# Fitting an antibody to the charged and aromatic surface of EAF3

A surface that mixes acidic, basic and aromatic side chains poses an awkward chemical problem. A binder has to cover the rings while finding partners for the polar groups it shields from water, and a charge that suits one neighbor may repel the next. Here that surface belonged to chromatin modification-related protein EAF3 from Eurotiomycetidae, possibly a single domain of it, and the binder was an antibody Fv. All structures and outcomes below were predicted by a model, not measured in an experiment.

Target sequence: MPPQKQMYQKDEVVLCFHHDILYDAKILDSRLESPEDKNSLYEYRVHYKGWKHTWDDWVSQDRLRKYTEENKELASTLRRQAEAAMRSRTKSGKKKQLI

Starting antibody: VH: EVQLVQSGPELKKPGASVKVSCKASGYDITKNNLNWVRQAPGQGLEWMGWINTYTGKPTYADDFKGRFVFSLDTSVSTAYLQISSLKAEDTAVYYCERVSFPYNWGQGTLVTVSS VL: DIQVTQSPSSLSASVGDRVTITCITSTDVGKMLNWYQQKPGKVPKLLISGASNLQPGVPSRFSGSGSGTDFTLTISSLQPEDVATYYCLQEEEDTDTFGQGTKVEIK

Computed backbone of the complex, before any changes:
Amino acid sequence: MPPQKQMYQKDEVVLCFHHDILYDAKILDSRLESPEDKNSLYEYRVHYKGWKHTWDDWVSQDRLRKYTEENKELASTLRRQAEAAMRSRTKSGKKKQLI
Amino acid sequence: EVQLVQSGPELKKPGASVKVSCKASGYDITKNNLNWVRQAPGQGLEWMGWINTYTGKPTYADDFKGRFVFSLDTSVSTAYLQISSLKAEDTAVYYCERVSFPYNWGQGTLVTVSS
Amino acid sequence: DIQVTQSPSSLSASVGDRVTITCITSTDVGKMLNWYQQKPGKVPKLLISGASNLQPGVPSRFSGSGSGTDFTLTISSLQPEDVATYYCLQEEEDTDTFGQGTKVEIK
């Protein structure tokens, strides 16, 4: 079997989940999750744009999205939904939302 | 279970050195960076600096440049804080903290410096 | 390093009172300010990140506001279990800075 392909490259701008929100991020490095597993996926060192480097993190591939207009719109949508959920939690009346 | 387990309390004389350990279990110590924080008895928290657990590079707050050294040994999943030329004002509880969500704090290590 | 001035140093209030704690930073930190609760003999607990983001499991009576240099933690209705020392932490630059803390007690 051929080795698993590296989906993201060093210095690539990506979107990265931190919990339920997608943030702009940059790939710093990559490594195999399980170096002794021939089917191992890569994991990636990321820097969240505008965050301190103390928050740099190794993340699994499923937390990453390509930096496309479609995925940037998704990031915007997730942020708006999270903000709406916080406001609903602090008010007596509920707003009708998709979720 | 994710844990940061620190070494036990230390009693030292002025001028001595101490090395506090912070062992990570339940996760790869290189995944997240570590902060060091201290708290003198009855006083507030002081952020001392952090160590990049991927590169091993430390960064220190201004007041902790000099006698304080952060280091990392990934082969034993352990971060270290070494303090040289101990002074009475170094008496404090020293914490390591994983920079993650949720945050994980070590239980603290009391270092007492008295003549 | 950025300086952080927290006020008051201590306060005493009745159960049900609204409690307000402030932090002022020496330079603009945007929204890069966290709030921590520390009960006696315990490690600090993060309450609020990014000035206003309430952490999971933290009661909704806690809220944070502000940006730039002026920040506020509010407890809308003080409860007995809220007796603690509260700290803000700025994290804008490569180094963080705690405020000196606010001890909150019940009358």

Residues are numbered sequentially along each chain, not by an antibody scheme. Each mutant was compared with the parent sequence, meaning the best design up to that point, and its substitutions were carried forward only if it improved on that parent.

## CDR-H1 and CDR-H2

Heavy Asn32 to Arg was predicted to destabilize the complex. The asparagine had hydrogen bonded to target Asp57, and although arginine might seem a natural partner for that acid, the model could not place the mutant reliably. A much longer side chain may not have fitted where the short amide did.

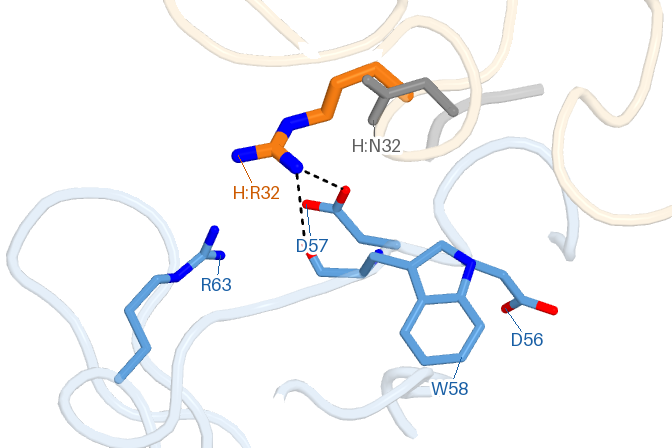
Heavy Asn32 to Arg near target Asp56, Asp57, Trp58 and Arg63, with the old side chain in gray, the new one in orange and target residues in blue. The close-ups each come from a single predicted structure, whose polar contacts are dashed; a bond that most other predictions lack is treated as absent in the text.

Changing heavy Thr30 to Trp was expected to reduce affinity. Threonine had hydrogen bonded to target Arg31 and, through a backbone interaction, to Arg45. No dependable binding geometry emerged with tryptophan, which probably brought too much bulk to a small polar position.

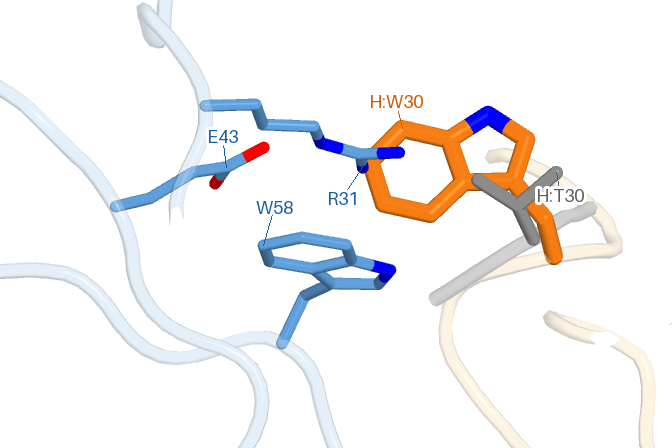
Heavy Thr30 to Trp, laid onto the parent pose, with target Arg31, Glu43 and Trp58.

Together, heavy Trp50 to Tyr and heavy Tyr54 to Phe were predicted to destabilize the complex. Trp50 had rested against target His53 and Thr54, while Tyr54 lay against Asp29 and Trp58 and hydrogen bonded to Asp29. Both positions stayed aromatic, yet the docking became uncertain. The smaller ring at 50, the missing hydroxyl at 54, or both could have been responsible.

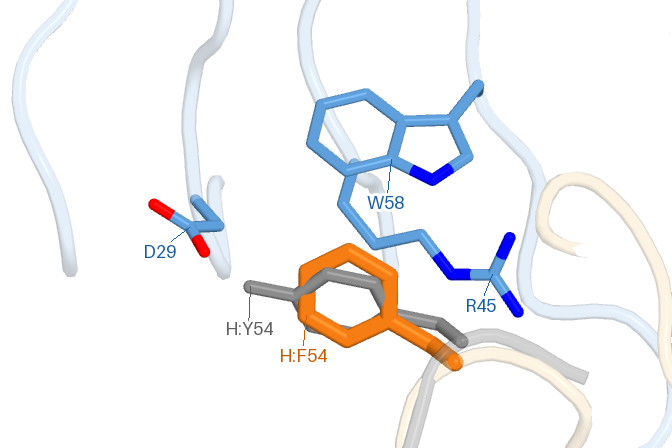
Heavy Tyr54 to Phe, laid onto the parent pose, with target Asp29, Arg45 and Trp58.

Reduced affinity was expected for heavy Asn33 to Arg combined with heavy Tyr54 to Asp. Asn33 had sat against target Thr54, hydrogen bonding to Arg45 and to the backbone of His53 and Thr54. The mutant had no well-defined placement, but each substitution plausibly brought like charges together: arginine near target Arg45, and aspartate near target Asp29.

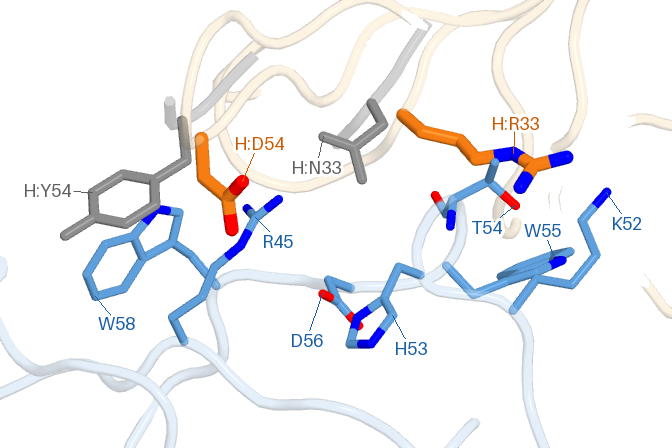
Heavy Asn33 to Arg and Tyr54 to Asp, laid onto the parent pose, with target Arg45, His53, Thr54 and Trp58 among the residues drawn.

On its own, heavy Tyr54 to Lys was predicted to destabilize the complex. Lysine could in principle pair with target Asp29, but the model found no convincing arrangement. A flexible chain was probably a poor replacement for a flat ring that both covered target Trp58 and presented a hydroxyl to Asp29.

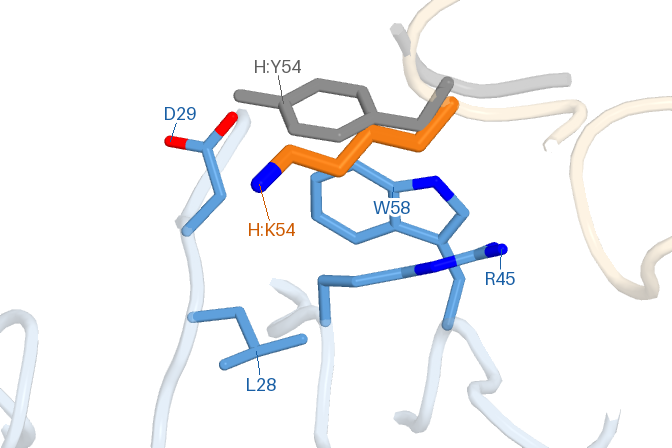
Heavy Tyr54 to Lys with target Leu28, Asp29, Arg45 and Trp58.

Heavy Asn33 to Ile was expected to lower affinity, and the mutant's orientation was unresolved. Isoleucine is close to asparagine in size, but its side chain cannot hydrogen bond to target Arg45 or the nearby backbone. This suggested that the position needed the amide's polar groups as well as its volume.

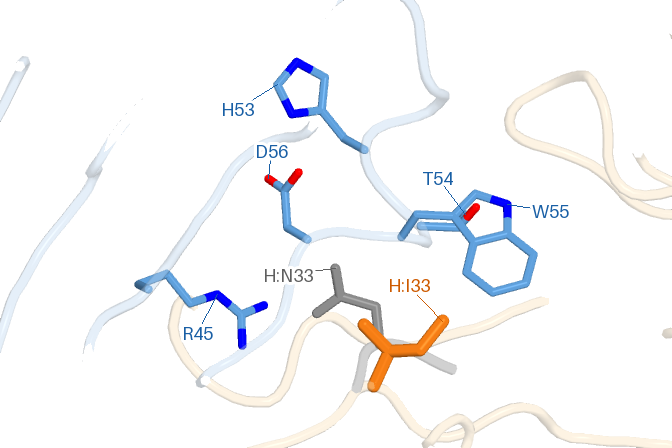
Heavy Asn33 to Ile with target Arg45, His53, Thr54, Trp55 and Asp56.

## Polar positions on both chains

The pairing of light Asn53 to Tyr with light Glu91 to Phe was predicted to destabilize the complex. Asn53, in CDR-L2, had made no persistent contact, whereas Glu91, in CDR-L3, had leaned against target Lys52. Removing an acid beside that lysine may have been costly, but with no trustworthy structure and both changes made at once, the cause stayed open.

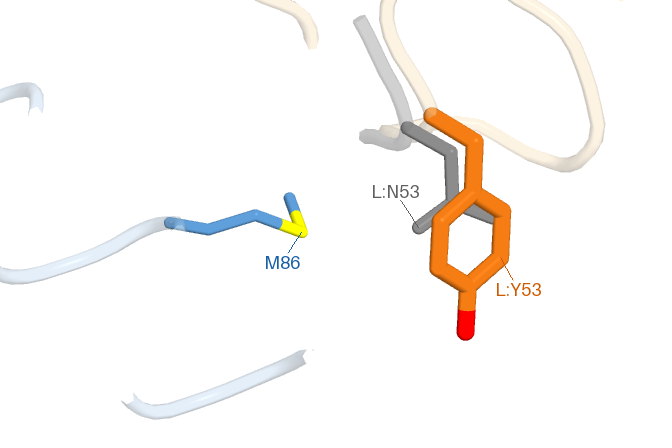
Light Asn53 to Tyr, laid onto the parent pose, with target Met86.

For light Asp96 to Asn, the expectation was reduced affinity. This CDR-L3 aspartate had formed a salt bridge with target Lys52, and the mutant could not be docked with confidence. Because asparagine keeps nearly the same shape, the lost negative charge was the likeliest explanation.

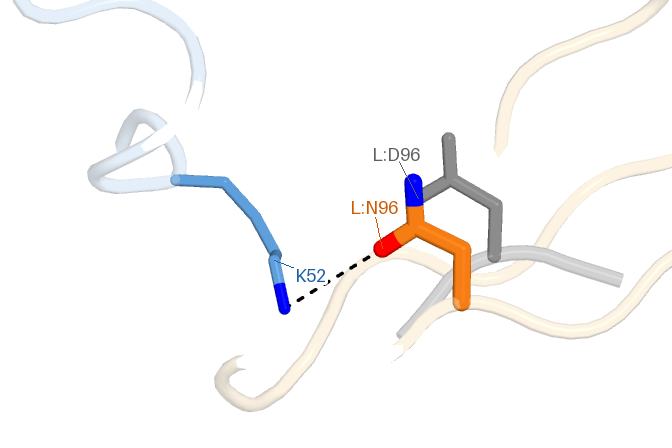
Light Asp96 to Asn with target Lys52.

Heavy Asn33 to Asp, made with heavy Tyr54 to Asn, was predicted to destabilize the complex. Aspartate might attract target Arg45, but it cannot donate hydrogen bonds to backbone carbonyls as an amide can. Asparagine at 54, meanwhile, offered no ring to lay against target Trp58. The binding mode was uncertain, and either loss could have mattered.

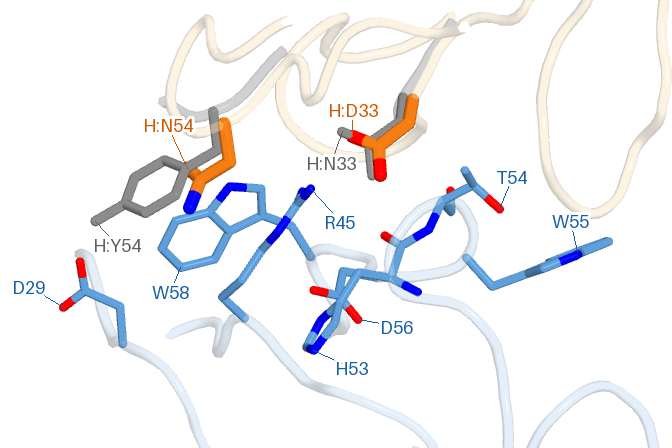
Heavy Asn33 to Asp and Tyr54 to Asn, laid onto the parent pose, with target Asp29, Arg45, His53, Thr54 and Trp58 among the residues drawn.

Replacing heavy Asn32 with Asp was expected to reduce affinity. It put an acid where the amide had hydrogen bonded to target Asp57, inviting repulsion, and no reliable structure resulted. Taken with the arginine mutant, this pointed to a need for a short, neutral hydrogen-bond donor.

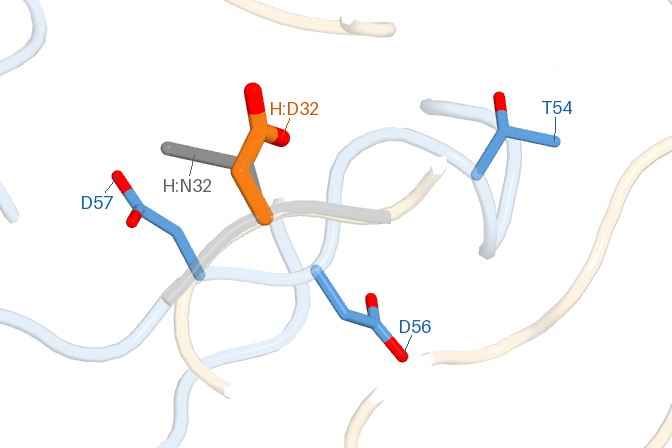
Heavy Asn32 to Asp with target Thr54, Asp56 and Asp57.

A less stable complex was predicted for light Glu91 to Leu, whose position on the target was poorly defined. As with phenylalanine earlier, a hydrophobic group had replaced the glutamate touching target Lys52. This single substitution suggested that the polar, charged end of the side chain mattered even without a salt bridge.

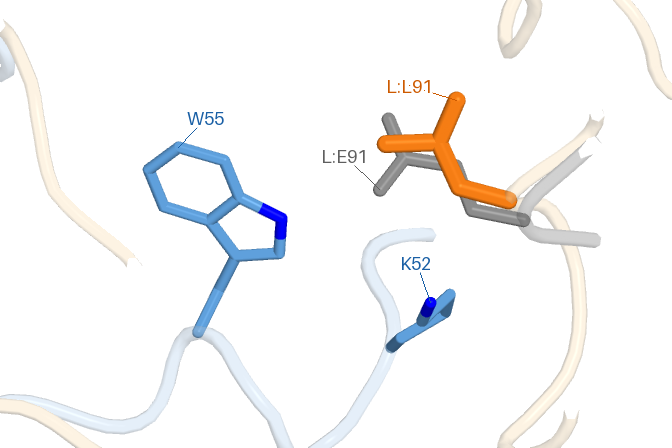
Light Glu91 to Leu with target Lys52 and Trp55.

Heavy Asn52 to Asp was predicted to stabilize the complex greatly, and this mutant became the parent sequence. The CDR-H2 asparagine had only grazed target Arg45, whereas the aspartate formed a salt bridge with it. The antibody shifted, bringing heavy Tyr54 against Arg45 while heavy Thr30 and Lys31 gave up their backbone hydrogen bonds to that residue. Adding a complementary charge with almost no change in size apparently outweighed those losses.

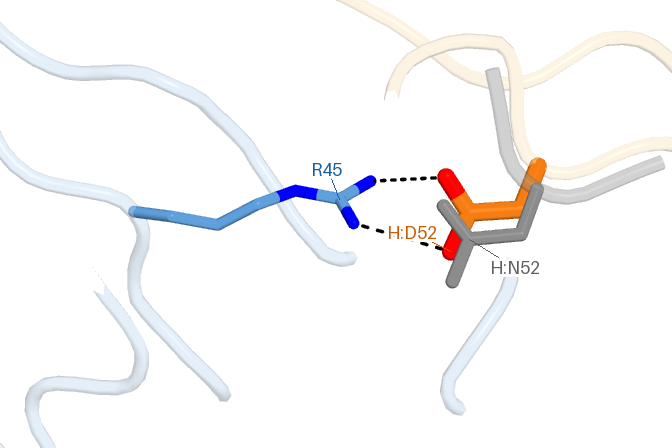
Heavy Asn52 to Asp with target Arg45.

## The light chain and CDR-H3

Light Asp94 to Trp was expected to reduce affinity. The CDR-L3 aspartate had made only marginal contact with target Lys52, and the tryptophan settled against His53. Across the interface, however, heavy Tyr54 lost its packing on target Arg45. The new contact may not have compensated for that disturbance.

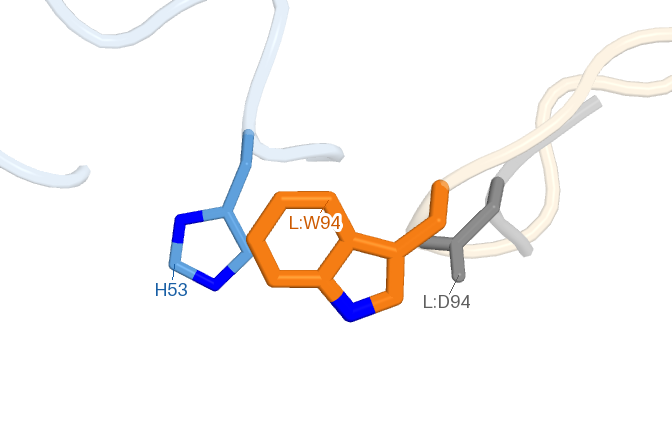
Light Asp94 to Trp with target His53.

Light Asn34 to Arg plus light Pro56 to Tyr was predicted to destabilize the complex. Neither original residue had engaged the target consistently. Arg34, in CDR-L1, now lay against target Trp55, while Tyr56, in CDR-L2, still found no lasting partner. The antibody moved, and light Glu93 gained a backbone hydrogen bond to target Lys52. These added contacts did not explain the outcome.

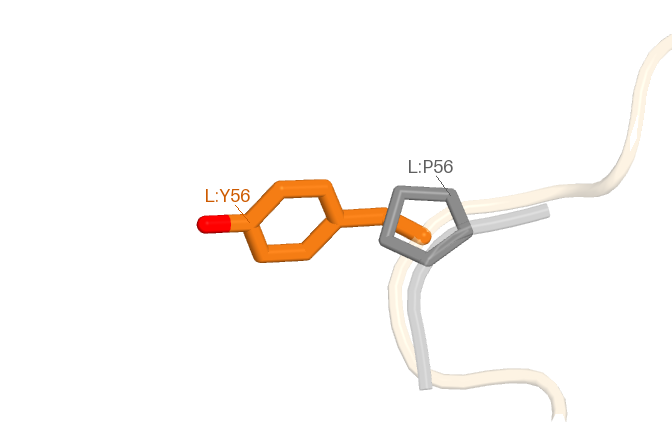
Light Pro56 to Tyr, with the parent laid onto the new pose and no target residue close enough to draw.

With light Ser49 to Tyr and light Asp94 to Glu, affinity was expected to stay about the same, so the parent was retained. The framework serine had just brushed target Leu98; tyrosine packed against His18 and His19. Glu94 made a backbone hydrogen bond to target Lys52. As the antibody repositioned, light Met32 met target Trp51 and light Pro56 met His19, but heavy Tyr54 no longer packed against Asp29. Gains and losses seemed to cancel.

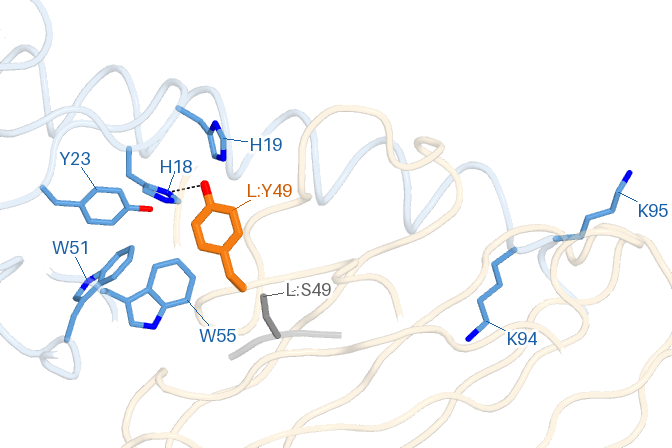
Light Ser49 to Tyr with target His18, His19, Tyr23, Trp51 and Trp55 among the residues drawn.

Light Lys31 to Arg, together with light Thr95 to Gly, was expected to enhance affinity, and both were carried forward. Position 31, in CDR-L1, had no stable target contact before or after, and position 95 remained at the fringe of target Lys52. The binding geometry changed, but the contacts offered no explanation. Glycine may have let CDR-L3 relax, though neither substitution was tested alone.

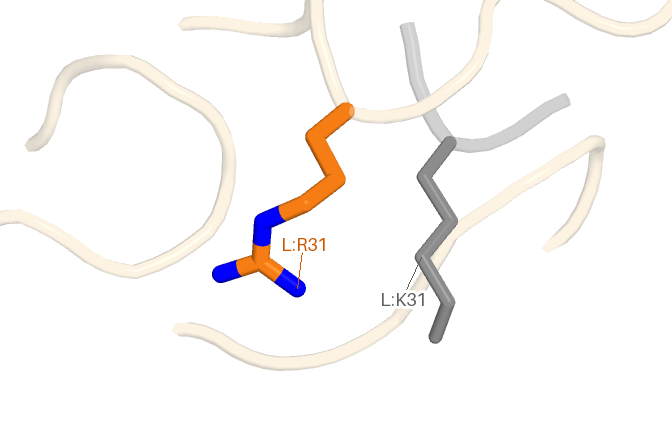
Light Lys31 to Arg, with no target residue close enough to draw.

Heavy Tyr103 to Ser was predicted to stabilize the complex, and it was kept. The CDR-H3 tyrosine had packed against target Trp55, whereas serine made no sustained contact. The antibody reseated itself, with light Ser49 now against Trp55 and light Asp96 packing against target Lys52. Removing the large ring plausibly made room for the light chain to approach.

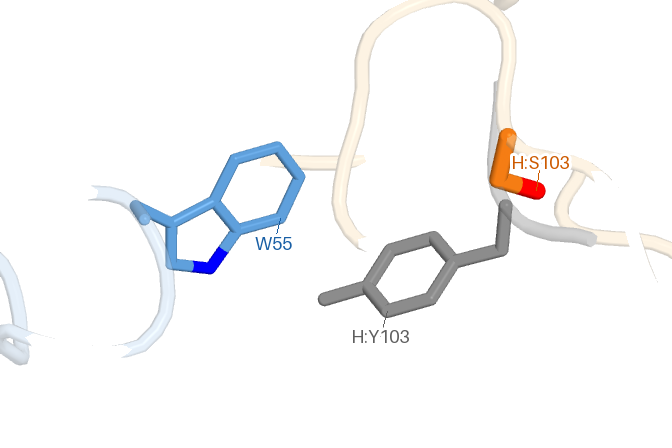
Heavy Tyr103 to Ser with target Trp55.

## The interface as a whole

The best design carried heavy Asn52 to Asp, heavy Tyr103 to Ser, light Lys31 to Arg and light Thr95 to Gly. It was predicted to form a far more stable complex than the starting antibody, with a confidently modelled interface.

Final antibody: VH: EVQLVQSGPELKKPGASVKVSCKASGYDITKNNLNWVRQAPGQGLEWMGWIDTYTGKPTYADDFKGRFVFSLDTSVSTAYLQISSLKAEDTAVYYCERVSFPSNWGQGTLVTVSS VL: DIQVTQSPSSLSASVGDRVTITCITSTDVGRMLNWYQQKPGKVPKLLISGASNLQPGVPSRFSGSGSGTDFTLTISSLQPEDVATYYCLQEEEDGDTFGQGTKVEIK

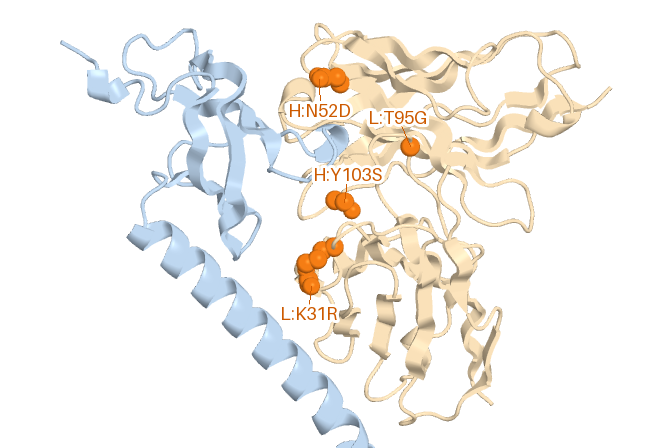
The final complex, with the target in pale blue, the antibody in pale orange and side chains that differ from the start as orange spheres.

The predictions favored short acids facing the target's basic residues: heavy Asp52 at Arg45 and light Asp96 at Lys52. They also favored small polar side chains in CDR-H1, with heavy Thr30 at target Arg31, heavy Asn32 at target Asp57, and heavy Asn33 at target Arg45 and the backbone of His53 and Thr54. Light Glu91, which ended up hydrogen bonded to target Trp55, was best left polar. Salt bridges from heavy Asp28 to target Arg31 and heavy Lys31 to target Glu43 were present but untested.

Aromatic residues supplied much of the modelled packing. Heavy Tyr54 covered target Asp29, Arg45 and Trp58, heavy Trp50 covered target His53 and Thr54, and heavy Phe101 lay against target His18 and His19. Of these, only Tyr54 was changed alone. Near target Trp55, a small residue at heavy 103 was preferred to a ring.

The predictions argued against charging the CDR-H1 asparagines, making heavy 33 or light 91 hydrophobic, neutralizing light Asp96, and adding bulk at heavy 30 or light 94 simply to touch more of the target.